Mutating a minibinder against a bacterial cupin domain-containing protein

The starting design was a 92-residue minibinder that had no dependable modelled position on its target, a bacterial cupin domain-containing protein. All structures and binding effects described here were computed, and however reasonable they look, they remain unmeasured predictions.

Target sequence: MGDARQWRRTLNAEQIAMLDARDYGGLKLKLDGILGAGEQHKRGVLLDTMYAFLPKEPEAKVFMFHAEIAPLGYTNWHRHNGATFFVCTQGLFEAHFEEGTLVSAKAGDVYSEPIGKFHRGHNPHPELAYTCIGLCLTSPHLEHITSVAERPW

Starting binder sequence: SLDIESYDFSSAEDRELLEKMQDLLDEVVEFFKSDFLKNRSDVSIYQVQLEFIFRRDDDGNVSPVPLVVSLELYDPDGDVLFSSNDLKFYFN

Folding the sequences together gives this model.
């Protein structure tokens, strides 16, 4: 059940060929053809937040991500090693820290999590998945996240 | 939250680049949702991410340097089902 490699064994030949080819050029070429107006306001807020905090140094490392947590689900235990900002696009979110729930969010909220503090994310909604778009900005020499297998306190 | 009207945004080119990054992320998410995640009831959490190195040149212009794409899937207990380390590489 939890074997991470089991998922790869069900890929079809086209999916395997795309992985083997590592064809990110093809992914870029779809850019103009896919985007409608979508979540325009939420995207605008995220982009403007990123502008406000983008480092002024010669180099910066930026991670831009989409994440989804099933109803009542939890993330692993982790910490962010750089400034991390989120737009909640659906559902509910809580971040559980040693001190308790320090972050709560619902769809439409823009929020951040304290740098360097270990926590676990949780979707307390019993039926609706939590989704977000986020950014983590850090120095080029740091991993953006540190994960641990067990509660670190 | 930040008040967008109170900040000076430096260039339309930087904003356009960041919008293209977000649009590319949406494209990759749709690719994985349609091709890898369809009918996967054993996946509780997933994350798709793009990694960029932004470099400022001597004139202060910002450009992205290599794009890395990754995917991570987790079960309900938070154990890793799949990590896409094989998908990470740089574009020219």
């Amino acid at each position: 059940m939890g074997d991470a490699r089991q998922w790869r064994r069900t890929l079809n030949a086209e999916q395997i060929a795309m992985l083997d080819a590592r064809d990110y050029g093809g992914l870029k070429l779809k850019l103009d053809g896919i985007l409608g107006a979508g979540e325009q306001h939420k995207r605008g807020v995220l982009l403007d937040t990123m502008y406000a905090f983008l480092p002024k140094e010669p180099e910066a490392k930026v991670f831009m991500f989409h994440a989804e947590i099933a109803p009542l689900g939890y993330t692993n235990w982790h910490r962010h090693n750089g400034a991390t900002f989120f737009v909640c696009t659906q559902g509910l979110f809580e971040a559980h820290f040693e001190e308790g729930t320090l972050v709560s969010a619902k769809a439409g909220d823009v929020y951040s999590e304290p740098i360097g503090k270990f926590h676990r994310g949780h979707n307390p909604h019993p039926e609706l998945a939590y989704t977000c778009i986020g950014l983590c900005l850090t120095s080029p020499h740091l991993e953006h996240i540190t994960s641990v297998a067990e509660r670190p306190w | 939250s930040l008040d967008i009207e109170s900040y000076d945004f430096s260039s339309a080119e930087d904003r356009e680049l960041l919008e293209k990054m977000q649009d590319l992320l949406d494209e990759v998410v749709e690719f994985f949702k349609s091709d890898f995640l369809k009918n996967r009831s054993d996946v509780s959490i997933y994350q798709v991410q793009l990694e960029f190195i932004f470099r400022r040149d001597d004139d202060g212009n910002v450009s992205p340097v290599p794009l890395v794409v990754s995917l991570e899937l987790y079960d309900p207990d938070g154990d890793v089902l799949f990590s896409s380390n094989d998908l990470k590489f740089y574009f020219n």

Each mutant was built on the best design so far, called the parent, and compared with it. All mutations were in the binder.

Gln22→Leu + Ile45→Tyr gave a large predicted gain. The binder now took up a defined position. Leu22, on its first helix, lay against target Leu47 and Met64, while Tyr45, on its first strand, rested on target Ile69 and Thr75. Leucine probably suited that greasy patch better than a polar glutamine, and tyrosine offered a broad ring for packing, though their contributions could not be separated. This mutant became the parent.

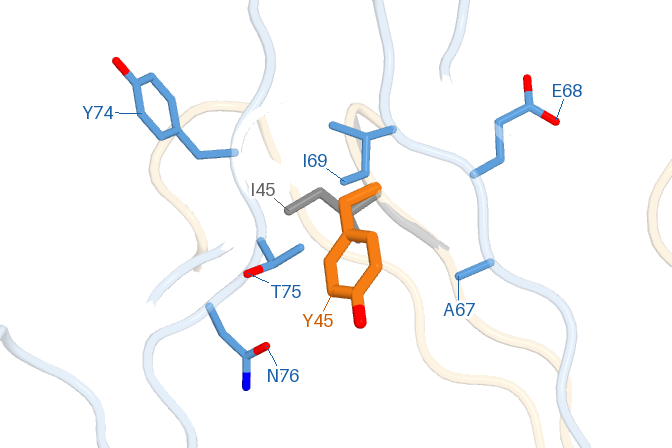
Ile45→Tyr near target Ile69, Thr75 and Asn76, with the old binder overlaid on the new pose, the old side chain in gray, the new one in orange and target residues in blue. In every panel, a dashed line is a polar contact in that particular model; the text goes by what most predictions agree on, which may be fewer bonds.

Tyr45→Arg + Tyr74→His made the modelled interaction much weaker. The binder moved, yet Arg45 still lay on target Ile69 and Thr75, and His74, on the second strand, still met target Asn76 as the tyrosine had. The contacts alone did not explain the loss, although a flexible, charged arginine may have covered the isoleucine less well than a ring. The parent was kept.

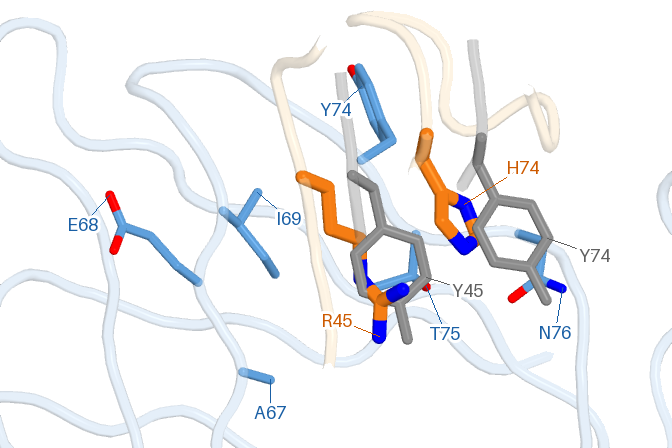
Tyr45→Arg + Tyr74→His, shown with target Ile69, Thr75, Asn76 and their neighbors.

Val48→Ala + Leu50→Ala was predicted to be harmful. Both first-strand positions kept their backbone hydrogen bonds, to target His66 and Met64 respectively. The binder shifted, bringing its Phe89 and Tyr90 against target Trp7 and Arg8. Alanine favors strands less than valine or leucine and fills less space, so the pairing strand may have been less well supported. Neither mutation was retained.

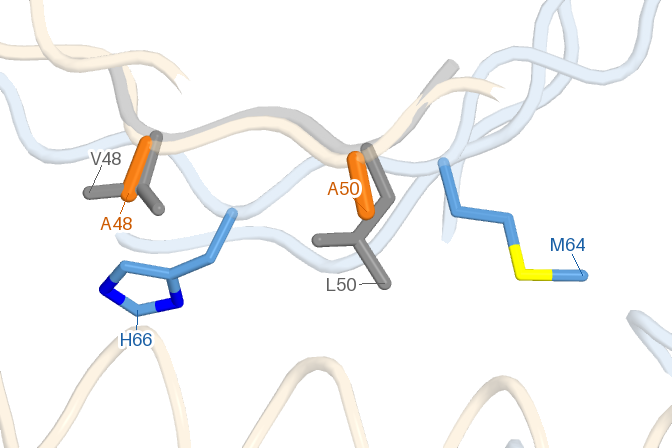
Val48→Ala + Leu50→Ala beside target Met64 and His66, with the old binder overlaid on the new pose.

Ile4→Val + Arg55→Glu left predicted binding about the same. Loop residue 4 lost a glancing contact with target Asp48. On the first strand, Arg55 had formed a salt bridge with target Glu59, and Glu55 instead put like charges together. As the binder moved, its Gln47 left target Ala67, its Leu2 reached target Phe53, and its Gln49 met target Phe63 and His144. Either these new contacts compensated or the salt bridge had been worth little. The parent stayed.

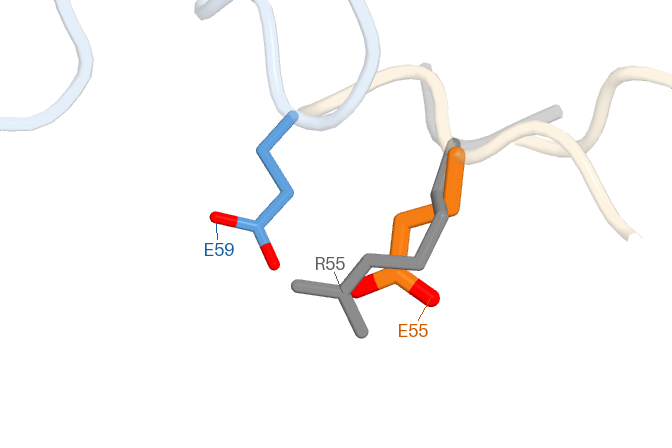
Arg55→Glu beside target Glu59, with the old binder overlaid on the new pose.

Tyr45→Arg + Glu51→Lys produced a large predicted loss. Arg45 stayed on target Ile69 and Thr75 and added a hydrogen bond to target Asn76, which binder Tyr74 no longer touched. On the same strand, Lys51 kept the contact with target Phe63 but lost the salt bridge that glutamate had made with target Lys61. Both mutants containing Arg45 had fared badly, casting suspicion on it, but the charge reversal could also have contributed. The mutant was dropped.

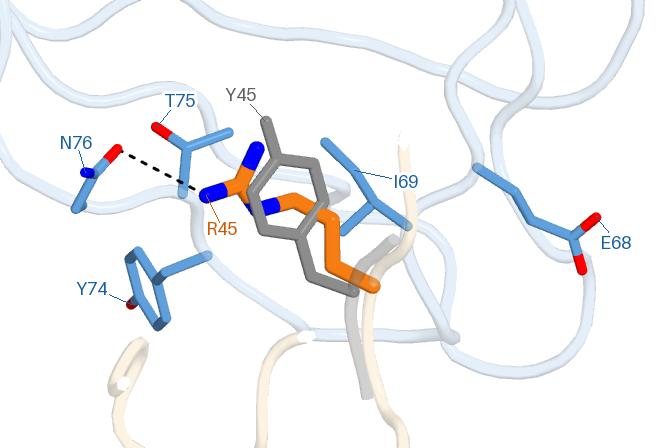
Tyr45→Arg near target Ile69, Thr75 and Asn76, with the old binder overlaid on the new pose.

With Arg55→Val + Gly78→Ala, the modelled interaction got stronger. Val55 gave up the salt bridge and only grazed target Pro58 and Glu59. Loop residue 78, previously just touching target Asn76, now also brushed target Tyr74 and Thr75. The binder resettled, with its Phe31 on target Gln15 and its Gln49 on target Phe63 and His144. Valine may have steadied the strand, or alanine the loop; either way, the salt bridge appeared dispensable. Both mutations passed into the new parent.

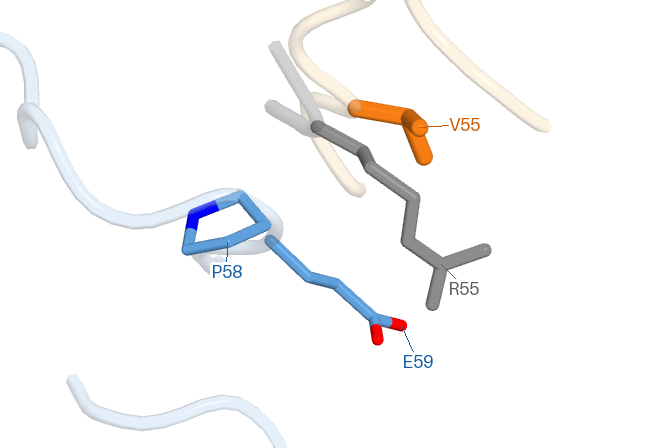
Arg55→Val beside target Pro58 and Glu59, with the old binder overlaid on the new pose.

Leu25→Asn + Asp86→Lys was predicted to be very harmful. Leu25, on the first helix, had packed against target Met64 and Phe65, whereas Asn25 reached only Met64. Loop residue 86 left target Trp7 and made marginal contact with target Glu143. In the altered pose, binder Leu18 lost target Leu54, and binder Gln49 lost target Phe63 and His144. A polar amide on a hydrophobic patch was the likelier cause, though it was not tested alone. The parent was unchanged.

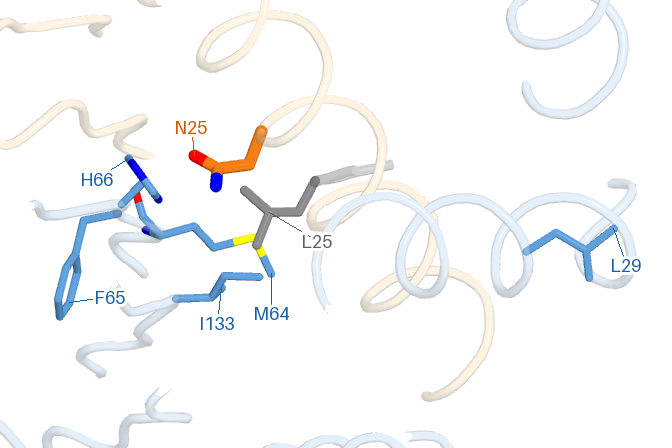
Leu25→Asn with target Met64, Phe65, His66 and nearby residues.

Leu18→Gly + Lys88→Val was predicted to be harmless, but no improvement. Leu18, on the first helix, had lain against target Met50, Tyr51 and Leu54, while glycine merely skimmed target Leu47 and Tyr51. Position 88, on the fourth strand, made no lasting target contact in either form. A shift may have offset the lost packing: binder Asp26 formed a salt bridge with target Arg43, and binder Ile53 and Phe54 reached target Lys61 and Met50. The mutations were not kept.

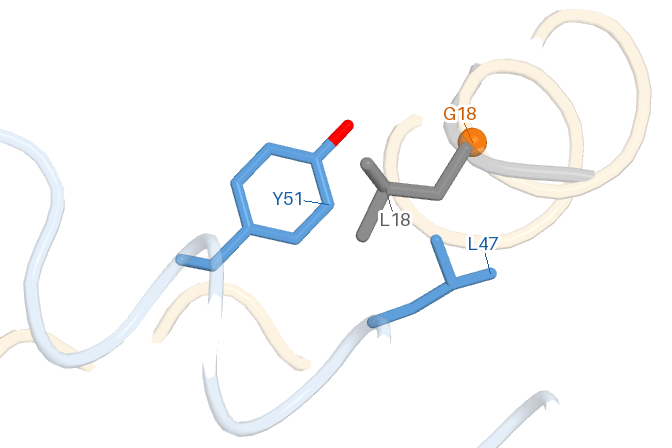
Leu18→Gly near target Leu47 and Tyr51, with the old binder overlaid on the new pose.

Leu2→Lys + Leu50→Gly brought a severe predicted loss, and the binder could no longer be placed reliably. In the parent, loop residue Leu2 had touched target Ala52, and the backbone of Leu50 had paired with target Met64. Glycine can make the same hydrogen bonds, but its flexibility may have loosened the strand, consistent with the earlier loss involving Ala50. Lys2 could have shared the blame. The parent was retained.

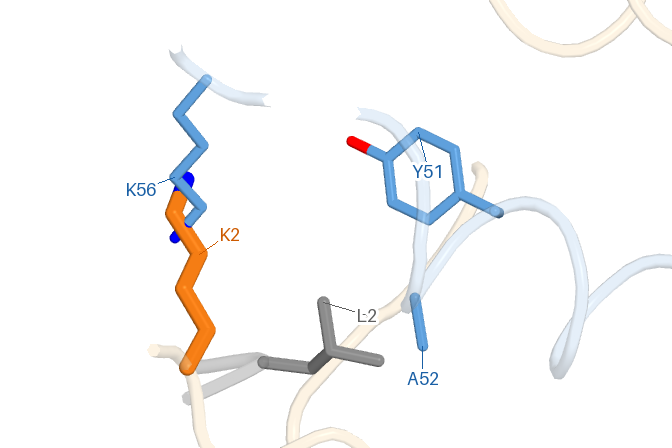
Leu2→Lys near target Tyr51, Ala52 and Lys56, with the mutant overlaid on the parent's pose.

Val48→Tyr + Phe54→Thr was also strongly harmful in the prediction, leaving no trustworthy pose. Val48 had paired with the backbone of target His66. Phe54, further along the first strand, had paired with target Ala60 and packed against target Leu54 and Val62. Threonine probably could not cover that hydrophobic surface, and tyrosine may have been too bulky at 48. Both were discarded.

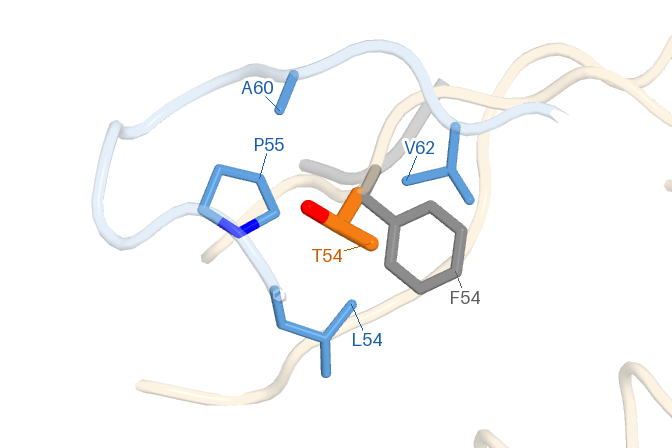
Phe54→Thr near target Leu54, Pro55, Ala60 and Val62, with the mutant overlaid on the parent's pose.

Asp26→Phe + Val48→Met weakened the modelled interaction. Asp26, on the first helix, had only grazed target Leu29 and Lys30, whereas Phe26 packed against target Leu31 and Ile133. Met48 kept the backbone bond to target His66. However, the binder moved: its Lys33 gained a salt bridge with target Glu68, but its Glu51 lost the one with target Lys61, and its Glu19 left target Leu47. The extra hydrophobic contact may have come at the cost of the wider fit. The parent stood.

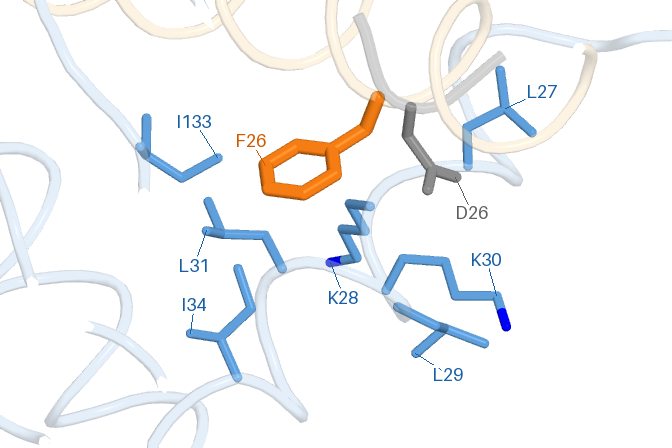
Asp26→Phe among target Leu29, Lys30, Leu31 and Ile133.

Gln49→Glu + Pro66→Lys yielded a predicted gain. Like the glutamine before it, Glu49 on the first strand packed against target Phe63, Phe65 and His144 and hydrogen-bonded to the histidine. Position 66, on the second strand, stayed clear of the target. The binder shifted, bringing its Ile53 onto target Lys61 while its Tyr7, Phe31 and Phe54 each lost some packing. The contacts offered no clear explanation. Glutamate may have been a better partner for the histidine, or removing proline may have regularized the binder's sheet. This became the parent.

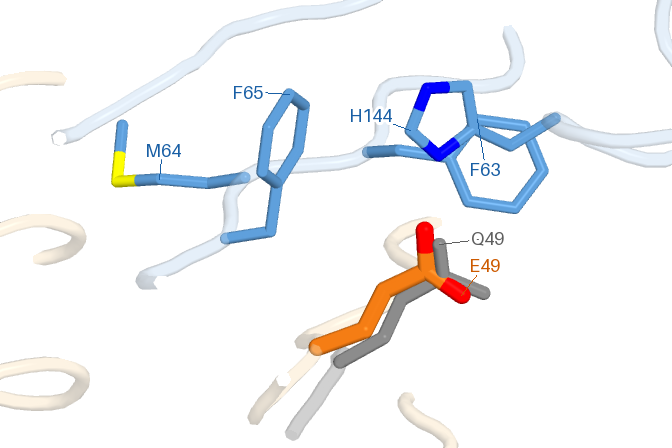
Gln49→Glu with target Phe63, Met64, Phe65 and His144.

Glu30→Ala + Val68→Ile made no appreciable predicted difference. Neither position, on the first helix and second strand respectively, engaged the target consistently before or after, which probably explained the tolerance. New contacts elsewhere, including a salt bridge from binder Lys33 to target Glu68, brought no net benefit. The parent was kept.

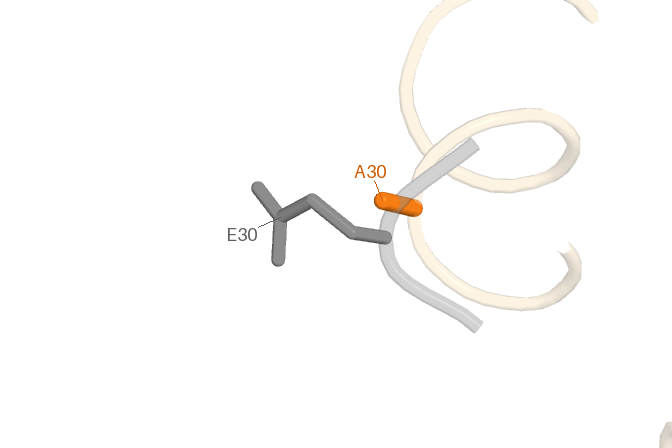
Glu30→Ala, with no target residue near enough to be drawn.

Glu19→Ser + Val69→Ile was neutral in the model. Ser19, on the first helix, preserved the glutamate's contact with target Leu47 and added hydrogen bonding to target Arg43. Position 69, on the second strand, remained out of contact. The new bonding may have done little more than replace bonds to water. Neither mutation was carried forward.

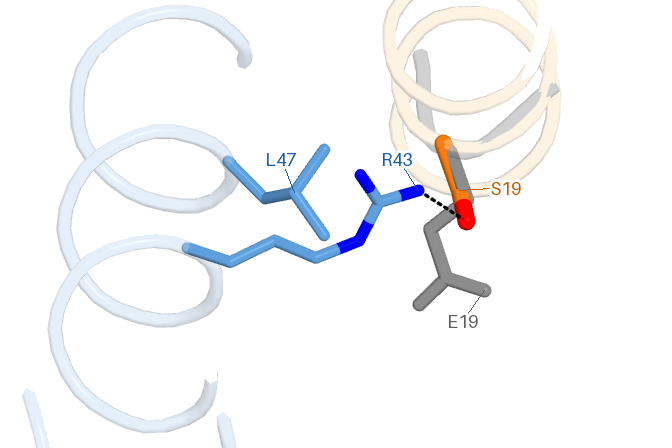
Glu19→Ser beside target Arg43 and Leu47.

Val55→Leu + Tyr74→Asn led to a predicted loss. Leu55 pressed more fully against target Glu59 than valine had. Binder residue 74 exchanged its packing on target Asn76 for a hydrogen bond to the backbone of target Tyr74. The binder shifted, and despite new contacts elsewhere, its Tyr45 lost target Ile69. As with the earlier histidine, replacing the tyrosine may have unsettled this end of the interface, though Leu55 could not be excluded. The mutant was not adopted.

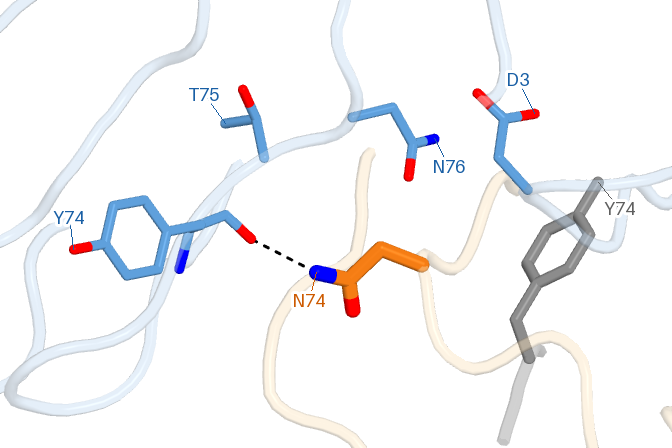
Tyr74→Asn near target Tyr74, Thr75 and Asn76, with the old binder overlaid on the new pose.

The best design overall carried Gln22→Leu + Ile45→Tyr + Gln49→Glu + Arg55→Val + Pro66→Lys + Gly78→Ala. Its predicted binding was far better than the starting design's, and its interface was modelled with confidence.

Final binder sequence: SLDIESYDFSSAEDRELLEKMLDLLDEVVEFFKSDFLKNRSDVSYYQVELEFIFVRDDDGNVSPVKLVVSLELYDPDADVLFSSNDLKFYFN

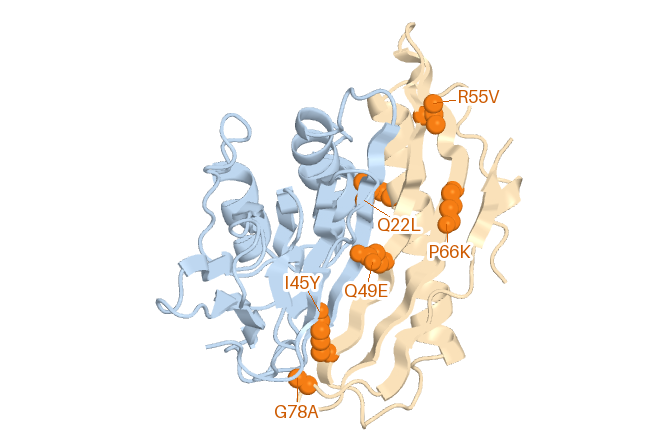
The final complex, with the target in pale blue, the binder in pale orange and side chains that differ from the start as orange spheres.

The predictions favored a binder whose first strand, from Ser44 to Arg56, paired backbone to backbone with the target stretch from Pro58 to Ala70. Along it, they favored Tyr45 over target Ile69 and Thr75, Glu49 beside target His144, Glu51 beside target Lys61, and Phe54 over target Val62. Medium-sized hydrophobic residues, Val48 and Leu50, appeared to support the strand, while position 55 needed no salt bridge. Binder Tyr74 packed on target Asn76 nearby.

On the first helix, the predictions favored leucines at 22 and 25, covering target Leu47, Met64 and Phe65. Charged binder residues bordered that patch, with Asp14 pairing with target Lys56, Arg15 with target Asp48, and Asp23 and Asp26 with target Arg43, though their individual value was not established.

Since mutations came in pairs, the warnings are inferences too. The predictions argued against arginine at binder position 45, lysine at 51, small polar residues at 25 and 54, alanine or glycine at 50, and the tested replacements for Val48 and Tyr74. They favored preserving the strand pairing and its hydrophobic packing over adding an isolated contact.